The starting design is a 115-residue nanobody (VHH) directed at citramalate synthase, whose sequence here may be a single domain of the enzyme.

Target: MDGFVRHQIEGASVEIDVVPVTPRGYCARFRIFRDASDKPEWHQVHVSDSVFDTPEEAEEAARSMAVEQVLAGGGS

Starting design: QVQLQESGGGLVQAGGSLRLSCAVSGITVSRIPIYWYRQAPGKQRELVAIITPFGSTAYADSAKGRFTISRDNTKNTVYLQMDNLKPEDTAVYYCNAFVNRVDYWGQGTQVTVSS

Modelled complex:
């Protein structure tokens, strides 16, 4: 699952990256763009040593963390 | 088979409280994010609250300070506690999960807030 998936959440753009890990499983990271000039850093999905069984599970976990962060950041 | 079922809606006076329940079957509720949405007549469906698999929560601006999402893993159920309700909160409330590329929605529960 290489590459980035873009989403629109509450007026922000979110990119999600899901990668397979050795010996098995998937991990994910996300970053949030507030405007077109942003160069945000990646945020690892925060559960220490966590890997997901499927790429879809990893993607949805990362998406949910991005949604939480957008809402918690006070929106627009 | 994943199923979501909302309950707890009804008619309430402004300033009152309701607790909505989203009973989940077919999957362990603590393994997936759960969202609460609402849709008022003539309006787009809007996100109200989220609880992540990691237990963190967040709220739309219209709900902050009044609504609380929580999860009871022993009952496989997610709750939305709604306090200080206003007529503008009148809507059908839905719980939602996205599992294996499929969106699952409950049937919705009507909340009506009278002045």
């Amino acid at each position: 699952m290489d590459g980035f998936v873009r989403h629109q959440i509450e007026g922000a753009s979110v990119e999600i990256d899901v990668v397979p890990v050795t010996p098995r499983g998937y991990c994910a990271r996300f970053r949030i763009f507030r405007d077109a000039s942003d160069k945000p850093e990646w945020h690892q999905v925060h559960v220490s040593d966590s890997v997901f069984d499927t790429p879809e599970e990893a993607e949805e976990a990362a998406r949910s963390m991005a949604v939480e962060q957008v809402l918690a950041g006070g929106g627009s | 088979q994943v199923q979501l079922q909302e309950s707890g809606g009804g008619l309430v006076q402004a300033g009152g409280s309701l607790r909505l329940s989203c009973a989940v079957s077919g999957i362990t509720v603590s393994r997936i994010p759960i969202y609460w949405y609402r849709q008022a007549p003539g309006k787009q469906r809007e996100l109200v609250a989220i609880i992540t698999p990691f237990g963190s929560t967040a709220y739309a601006d219209s709900a902050k300070g009044r609504f609380t999402i929580s999860r009871d893993n022993t009952k496989n159920t997610v709750y939305l506690q709604m306090d200080n309700l206003k007529p503008e909160d009148t809507a059908v409330y839905y719980c939602n999960a996205f599992v294996n590329r499929v969106d699952y929605w409950g049937q919705g529960t009507q909340v009506t807030v009278s002045s």

Residues are numbered sequentially along each chain, not by an antibody scheme. No binding was measured: every structure and outcome here is a computational prediction.

The nanobody lies along a target helix. In CDR1, its P33 touches target E60 and S64, and its Y35 hydrogen-bonds to E60 and R63. In CDR2, its I50, T52 and A58 cover the target from S64 to L71, while its F54 reaches target V45, V47 and M65. Framework residues L47 and K64 meet target L71, and CDR3 residues F98 and R101 touch target E60 and E56, respectively.

Each variant changes the nanobody and is compared with the working design, the best so far.

Problem: What happens when I50A and F54H in CDR2 are combined with F98G in CDR3?

Solution: The combination is computed to be unfavorable. The model cannot place this variant reliably, so its contacts are unknown. I50 lay against target S64 and V67, F54 against V45, V47 and M65, and F98 against E60. Losing so much nonpolar surface is a plausible cause, though no single change can be blamed.

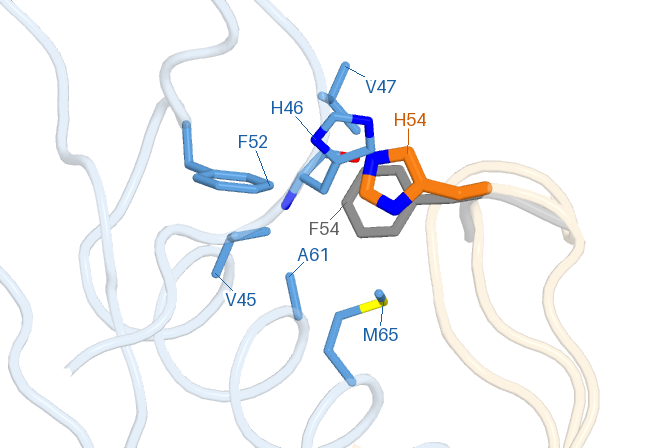
F54H overlaid on the earlier pose near target V45, V47 and M65, with the old side chain gray, the new one orange and target residues blue. Throughout, dashed lines are the polar contacts of just the one model drawn; the description keeps to bonds found in a majority of the models.

Problem: How does the starting design respond to T52V, S56G and F98Q?

Solution: These changes are computed to be unfavorable, and no dependable pose emerges. T52 sat against target S64, M65 and E68, S56 grazed the last two, and F98 touched E60. The variant removes two CDR2 hydroxyls and a CDR3 ring, any of which might matter.

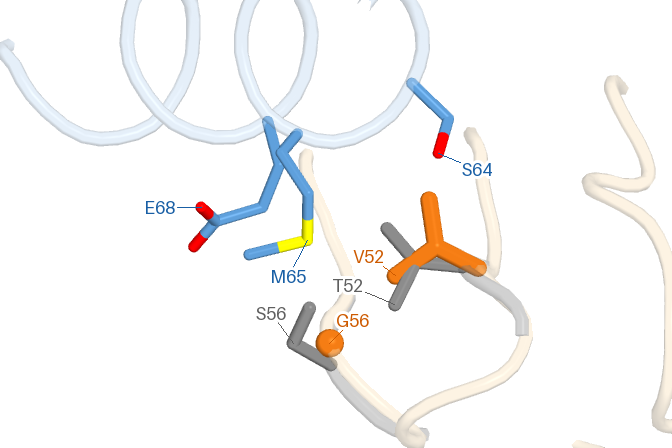
T52V and S56G overlaid on the earlier pose, beside target S64, M65 and E68.

Problem: What is the effect of R31H in CDR1 together with I50V and A58N?

Solution: The result is computed to be unfavorable, again with an uncertain placement. R31 only brushed target E57, whereas I50 covered S64 and V67 and A58 met E68 and L71. A shorter side chain at 50 and a polar one at 58 may suit this partly nonpolar stretch less well.

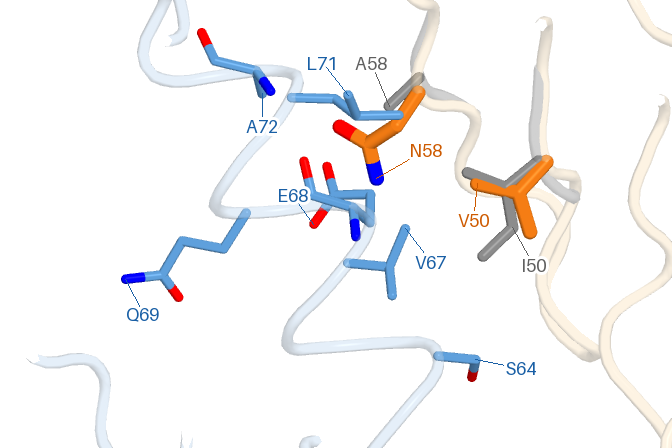
A58N and I50V overlaid on the earlier pose, near target S64, V67, E68 and L71.

Problem: What does P53M do on its own in CDR2?

Solution: It is computed to be favorable. Proline scarcely reached target S64, but the longer, flexible methionine settles against E60 and A61. Nearby, binder F54 gains target A61, and binder N100 gains a backbone hydrogen bond with target E60. These additions appear to outweigh the contacts lost between binder P33 and F98 and target E60, and between binder T52 and target M65. P53M enters the working design.

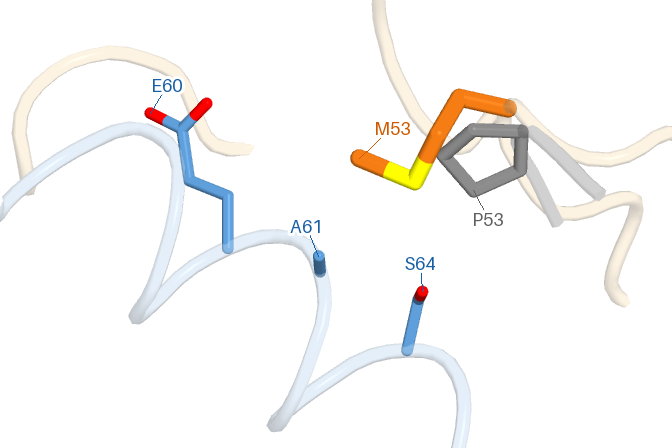
P53M beside target E60, A61 and S64.

Problem: What follows from adding a hydroxyl in CDR3 with F98Y?

Solution: This change is computed to be favorable. In the working design, F98 rests against target R63. Tyrosine keeps that contact, extends to H7 and E59, and hydrogen-bonds to E59. The likely advantage is that it retains the ring while offering a donor to an acidic neighbor. F98Y is carried forward.

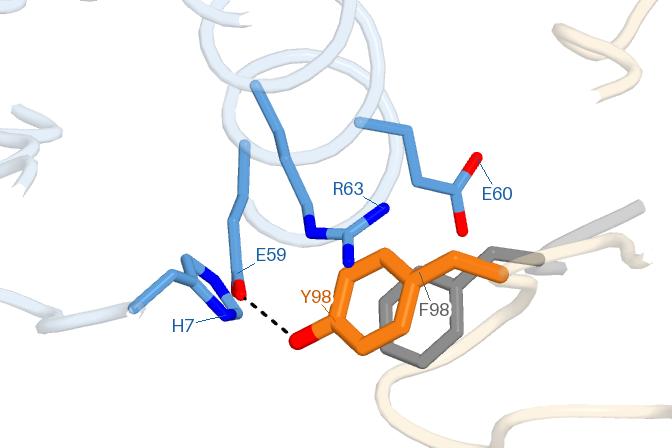
F98Y among target H7, E59, E60 and R63.

Problem: How does A58Q fare as a single change?

Solution: It is computed to be strongly unfavorable. Glutamine keeps alanine's contacts with target E68 and L71 and adds A72, so the contacts do not explain the result. Touching more of the target is not necessarily an improvement.

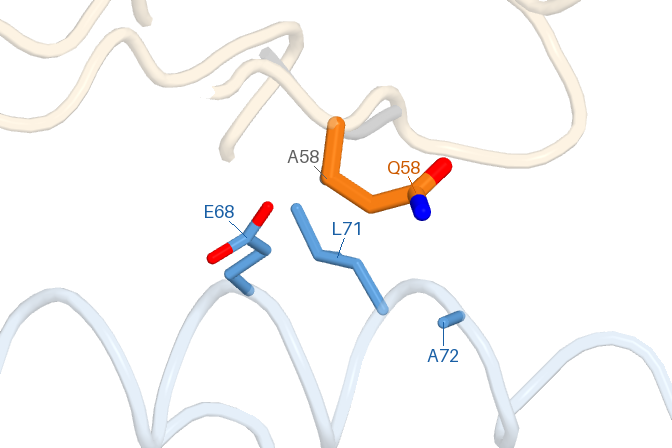
A58Q beside target E68, L71 and A72.

Problem: What if A58Q is accompanied by I32S and Y35L in CDR1?

Solution: Together they are computed to be strongly unfavorable. Position 32 makes no lasting target contact with either side chain, and Q58 again reaches target A72. Y35 hydrogen-bonded to target R63 and leaned on V67, whereas leucine only grazes V67. Binder D103 gains a salt bridge to target R63, but binder Y98 loses its packing against target E59. Since A58Q alone does so poorly, the CDR1 changes need not be the cause.

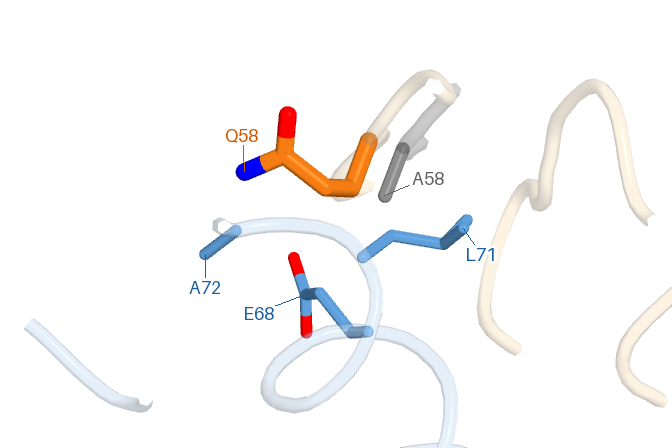
A58Q in this variant, with target E68, L71 and A72.

Problem: What comes of I50F, Y59M and Y98S?

Solution: The set is computed to be strongly unfavorable, and the model finds no convincing arrangement. Phenylalanine may crowd the space I50 occupied against target S64 and V67. Serine is probably too short to replace Y98 across target H7, E59 and R63. Binder Y59 had only a marginal contact with target L71.

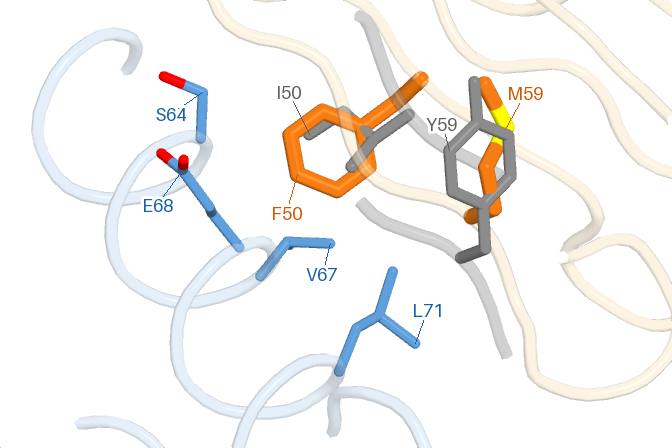
I50F and Y59M near target S64, V67, E68 and L71.

Problem: How do Y35L, I50L and the CDR3 change N100Q perform together?

Solution: This variant is computed to be strongly unfavorable, with no trustworthy pose. Y35 and I50 both touched target V67, so two neighbors of one residue change shape at once, which may spoil the fit. Leucine also cannot make Y35's hydrogen bond to target R63. N100 bonded to target E60 through backbone, so the effect of its side chain is harder to judge.

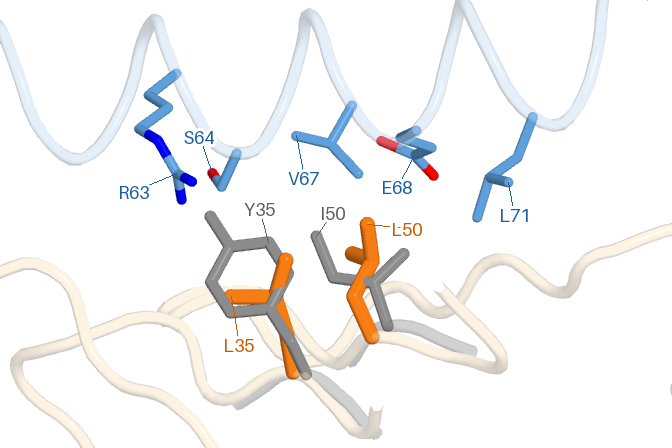
I50L and Y35L around target R63, S64 and V67.

Problem: What does Y59R do at the end of CDR2?

Solution: The change is computed to be unfavorable. Tyrosine and arginine both make only glancing contact with target L71, leaving the outcome unexplained by contacts. The target is acidic, but this added positive charge finds no salt bridge.

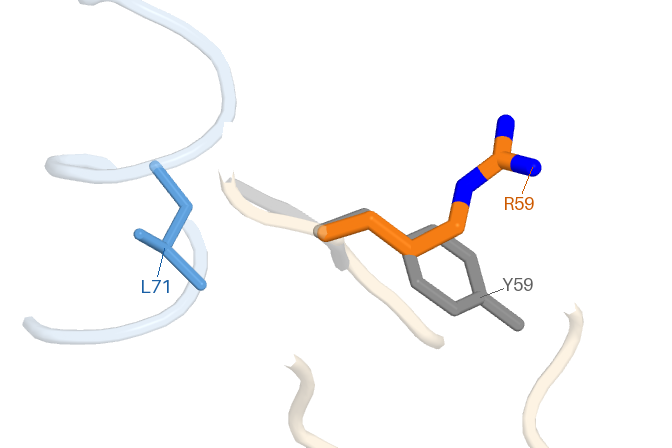
Y59R near target L71.

Problem: What is the consequence of A58P?

Solution: Proline here is computed to be strongly unfavorable. Alanine nestled against target E68 and L71, while the variant cannot be placed with confidence. Proline removes a backbone NH and restricts the chain, so it may distort this end of CDR2.

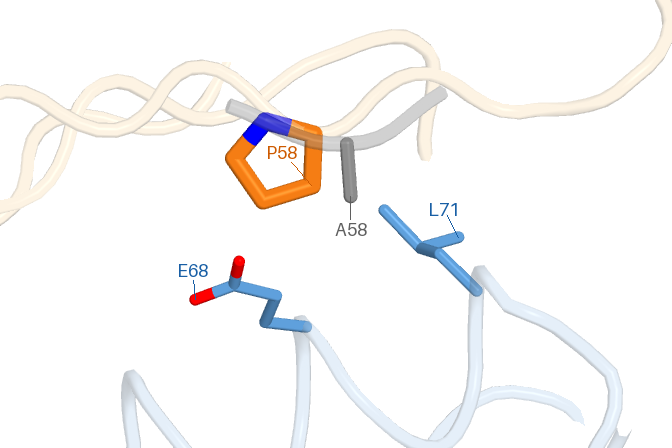
A58P beside target E68 and L71.

Problem: Where do P33A, T52N and Y98L leave the design?

Solution: They are computed to be roughly neutral. A33 only skims target E60 and S64, where proline rested against S64. N52 gives up target S64 but hydrogen-bonds to E68. L98 touches target E60 and R63, losing H7 and the hydrogen bond to E59.

Elsewhere, binder Y35 gains a hydrogen bond to target E60, I50 reaches target E68, and F54 trades target V47 for V45. Backbone hydrogen bonds from binder L47 to target E10 and binder N100 to target E60 disappear. Gains and losses seem to cancel, and the working design stays as it is.

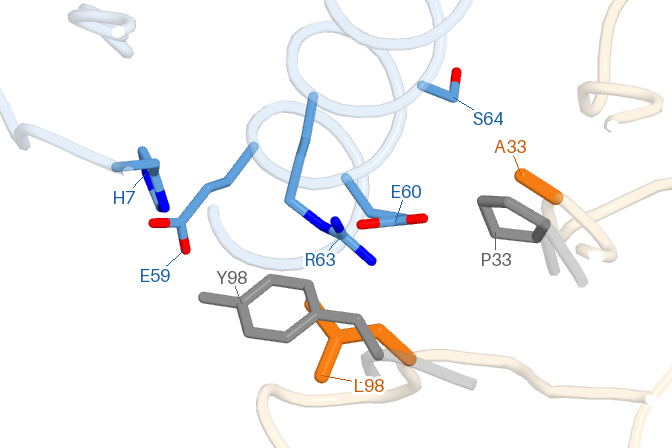
Y98L and P33A with target H7, E59, E60, R63 and S64.

Problem: What results from A58R, Y59W and N100F?

Solution: The trio is computed to be strongly unfavorable, and its position on the target is unresolved. All three side chains grow, two near target L71 and one where N100 made its backbone bond with target E60. Crowding is possible, but the individual effects cannot be separated.

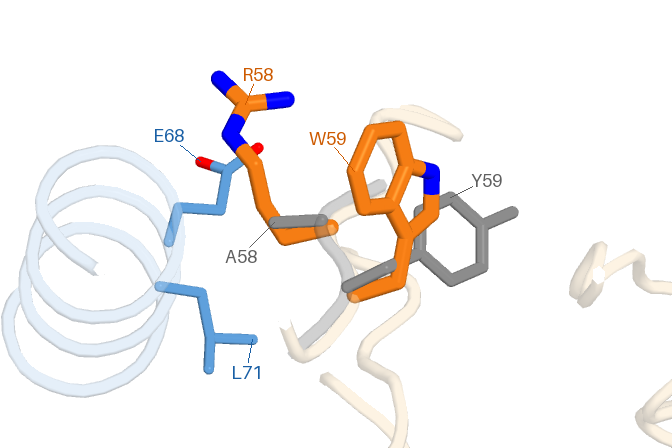
A58R and Y59W overlaid on the earlier pose, beside target E68 and L71.

Problem: How does the working design take I50T, S56L and the CDR3 change D103N?

Solution: These are computed to be strongly unfavorable, with no reliable pose. Threonine offers less nonpolar surface than I50 did to target S64 and V67. In the working design S56 hydrogen-bonds to target E68, which leucine's side chain cannot do. D103 was only lightly in touch with target R63.

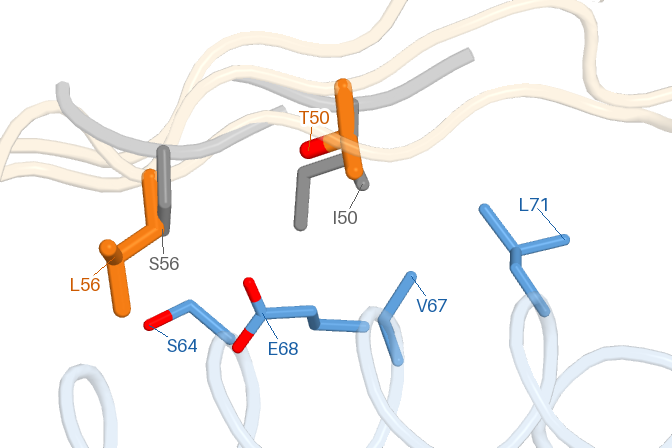
I50T and S56L near target S64, V67 and E68.

Problem: What about Y35F, S56T and D103Y?

Solution: This combination is computed to be strongly unfavorable, and the model does not settle on a placement. Phenylalanine lacks the hydroxyl that linked Y35 to target R63, and tyrosine at 103 removes a negative charge near that arginine. Threonine retains a hydroxyl at 56, but its branching might disturb the bond to target E68.

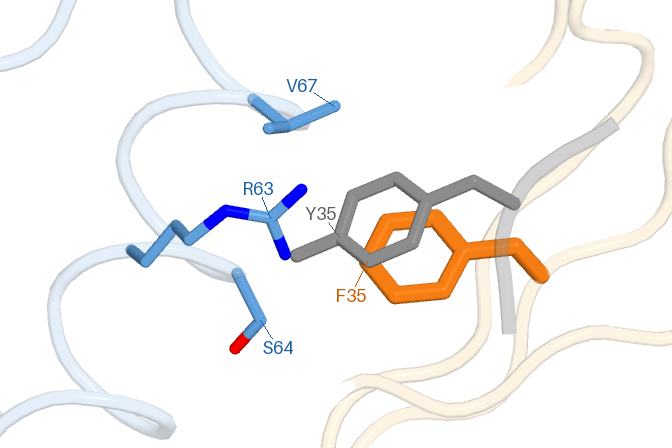
Y35F beside target R63, S64 and V67.

Problem: What happens when I32S and A58Q are joined by N100R?

Solution: The three are computed to be favorable. S32 still has no persistent target contact, and Q58 again spans target E68, L71 and A72. R100 keeps the backbone hydrogen bond with target E60 and adds contact with E56, while binder I50 gains target E68.

A58Q did badly alone and with I32S and Y35L, which points toward N100R, perhaps because a long, positive side chain suits this acidic end of the helix. N100R is not tested alone, however, and the changes may depend on each other. All three enter the working design.

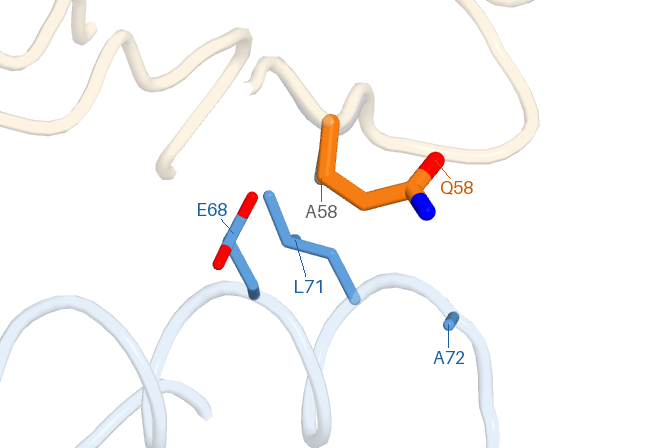
A58Q in this variant, alongside target E68, L71 and A72.

Problem: What is the outcome of P33H, Y35L and M53R?

Solution: The variant is computed to be favorable. Proline simply rested against target S64, whereas H33 touches E60 and S64 and hydrogen-bonds to S64. R53 exchanges methionine's contacts with target E60 and A61 for a salt bridge to E57. L35 keeps target V67 but lacks the hydrogen bond to R63, and binder I50 loses target E68.

The new polar pairings plausibly outweigh those losses, though this variant cannot apportion credit. All three changes are kept, including Y35L, which appeared earlier in two unfavorable sets.

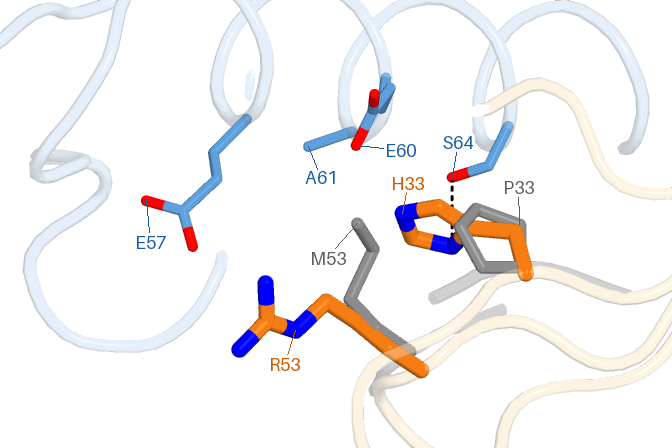
P33H and M53R with target E57, E60, A61 and S64.

Problem: What do I50L, S56F and Y59F do within CDR2?

Solution: They are computed to be strongly unfavorable, leaving no dependable pose. Leucine reshapes the side chain that met target S64 and V67, and phenylalanine at 56 cannot supply serine's hydrogen bond to E68. Binder Y59 hardly reached target L71, so the first two changes are the more obvious suspects.

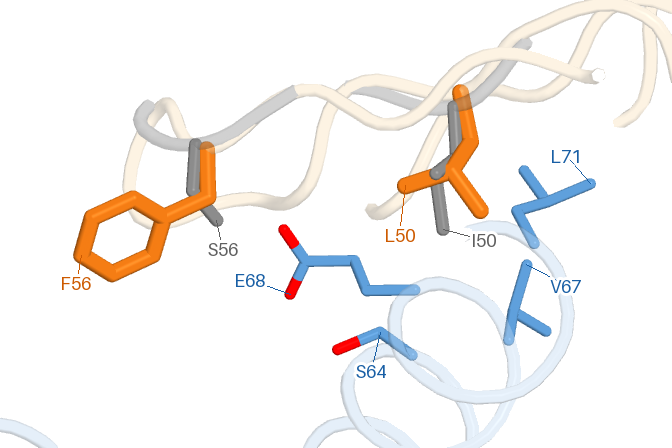
I50L and S56F overlaid on the earlier pose, near target S64, V67 and E68.

Problem: What does H33S do on its own?

Solution: It is computed to be unfavorable. Serine preserves the hydrogen bond to target S64 but loses histidine's packing against E60 and S64. Binder R53 also loses its salt bridge to target E57, although binder D103 gains one to target R63. Histidine thus seems to contribute shape as well as a hydrogen bond, and it stays.

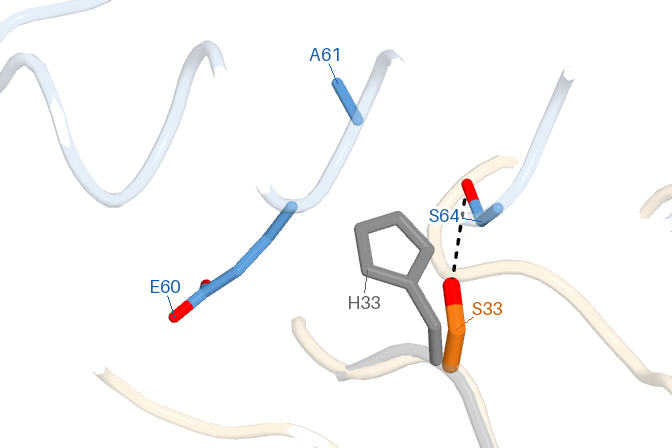
H33S beside target E60, A61 and S64.

The best design overall carries I32S, P33H, Y35L, P53R, A58Q, F98Y and N100R. It is computed to be much more favorable than the start, and its interface is predicted with confidence.

Final design: QVQLQESGGGLVQAGGSLRLSCAVSGITVSRSHILWYRQAPGKQRELVAIITRFGSTQYADSAKGRFTISRDNTKNTVYLQMDNLKPEDTAVYYCNAYVRRVDYWGQGTQVTVSS

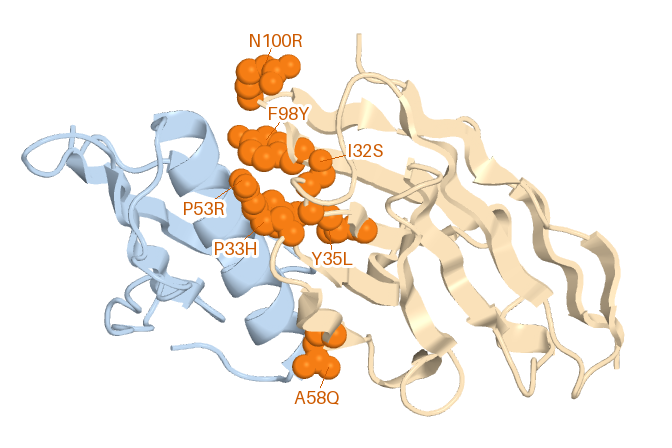
The final complex, with the target pale blue, the binder pale orange and side chains that differ from the start as orange spheres.

The predictions favor a binder that matches the changing chemistry along the target helix. At the acidic end, they favor well-placed arginines: binder R31 and R53 form salt bridges with target E57, R101 forms one with E59, and R100 lies against E56. They also favor side chains that both fill space and hydrogen-bond, namely binder Y98 at target E59 and binder H33 at target S64.

Farther along, the modelled interface relies on nonpolar contact from binder L35 and I50 at target V67 and from binder L47 at target L71, with binder T52 and the small S56 meeting target E68. Binder F54 reaches across to target V47, F52 and A61. Every variant that replaces I50 or S56 loses a reliable pose, so both are best retained, although neither is changed alone.

The predictions argue against proline at binder position 58, arginine at 59 and shrinking H33 to serine. Glutamine at 58 is favored only in the company of I32S and N100R, and leucine at 35 only in the set with P33H and M53R, so neither should be assumed to help on its own.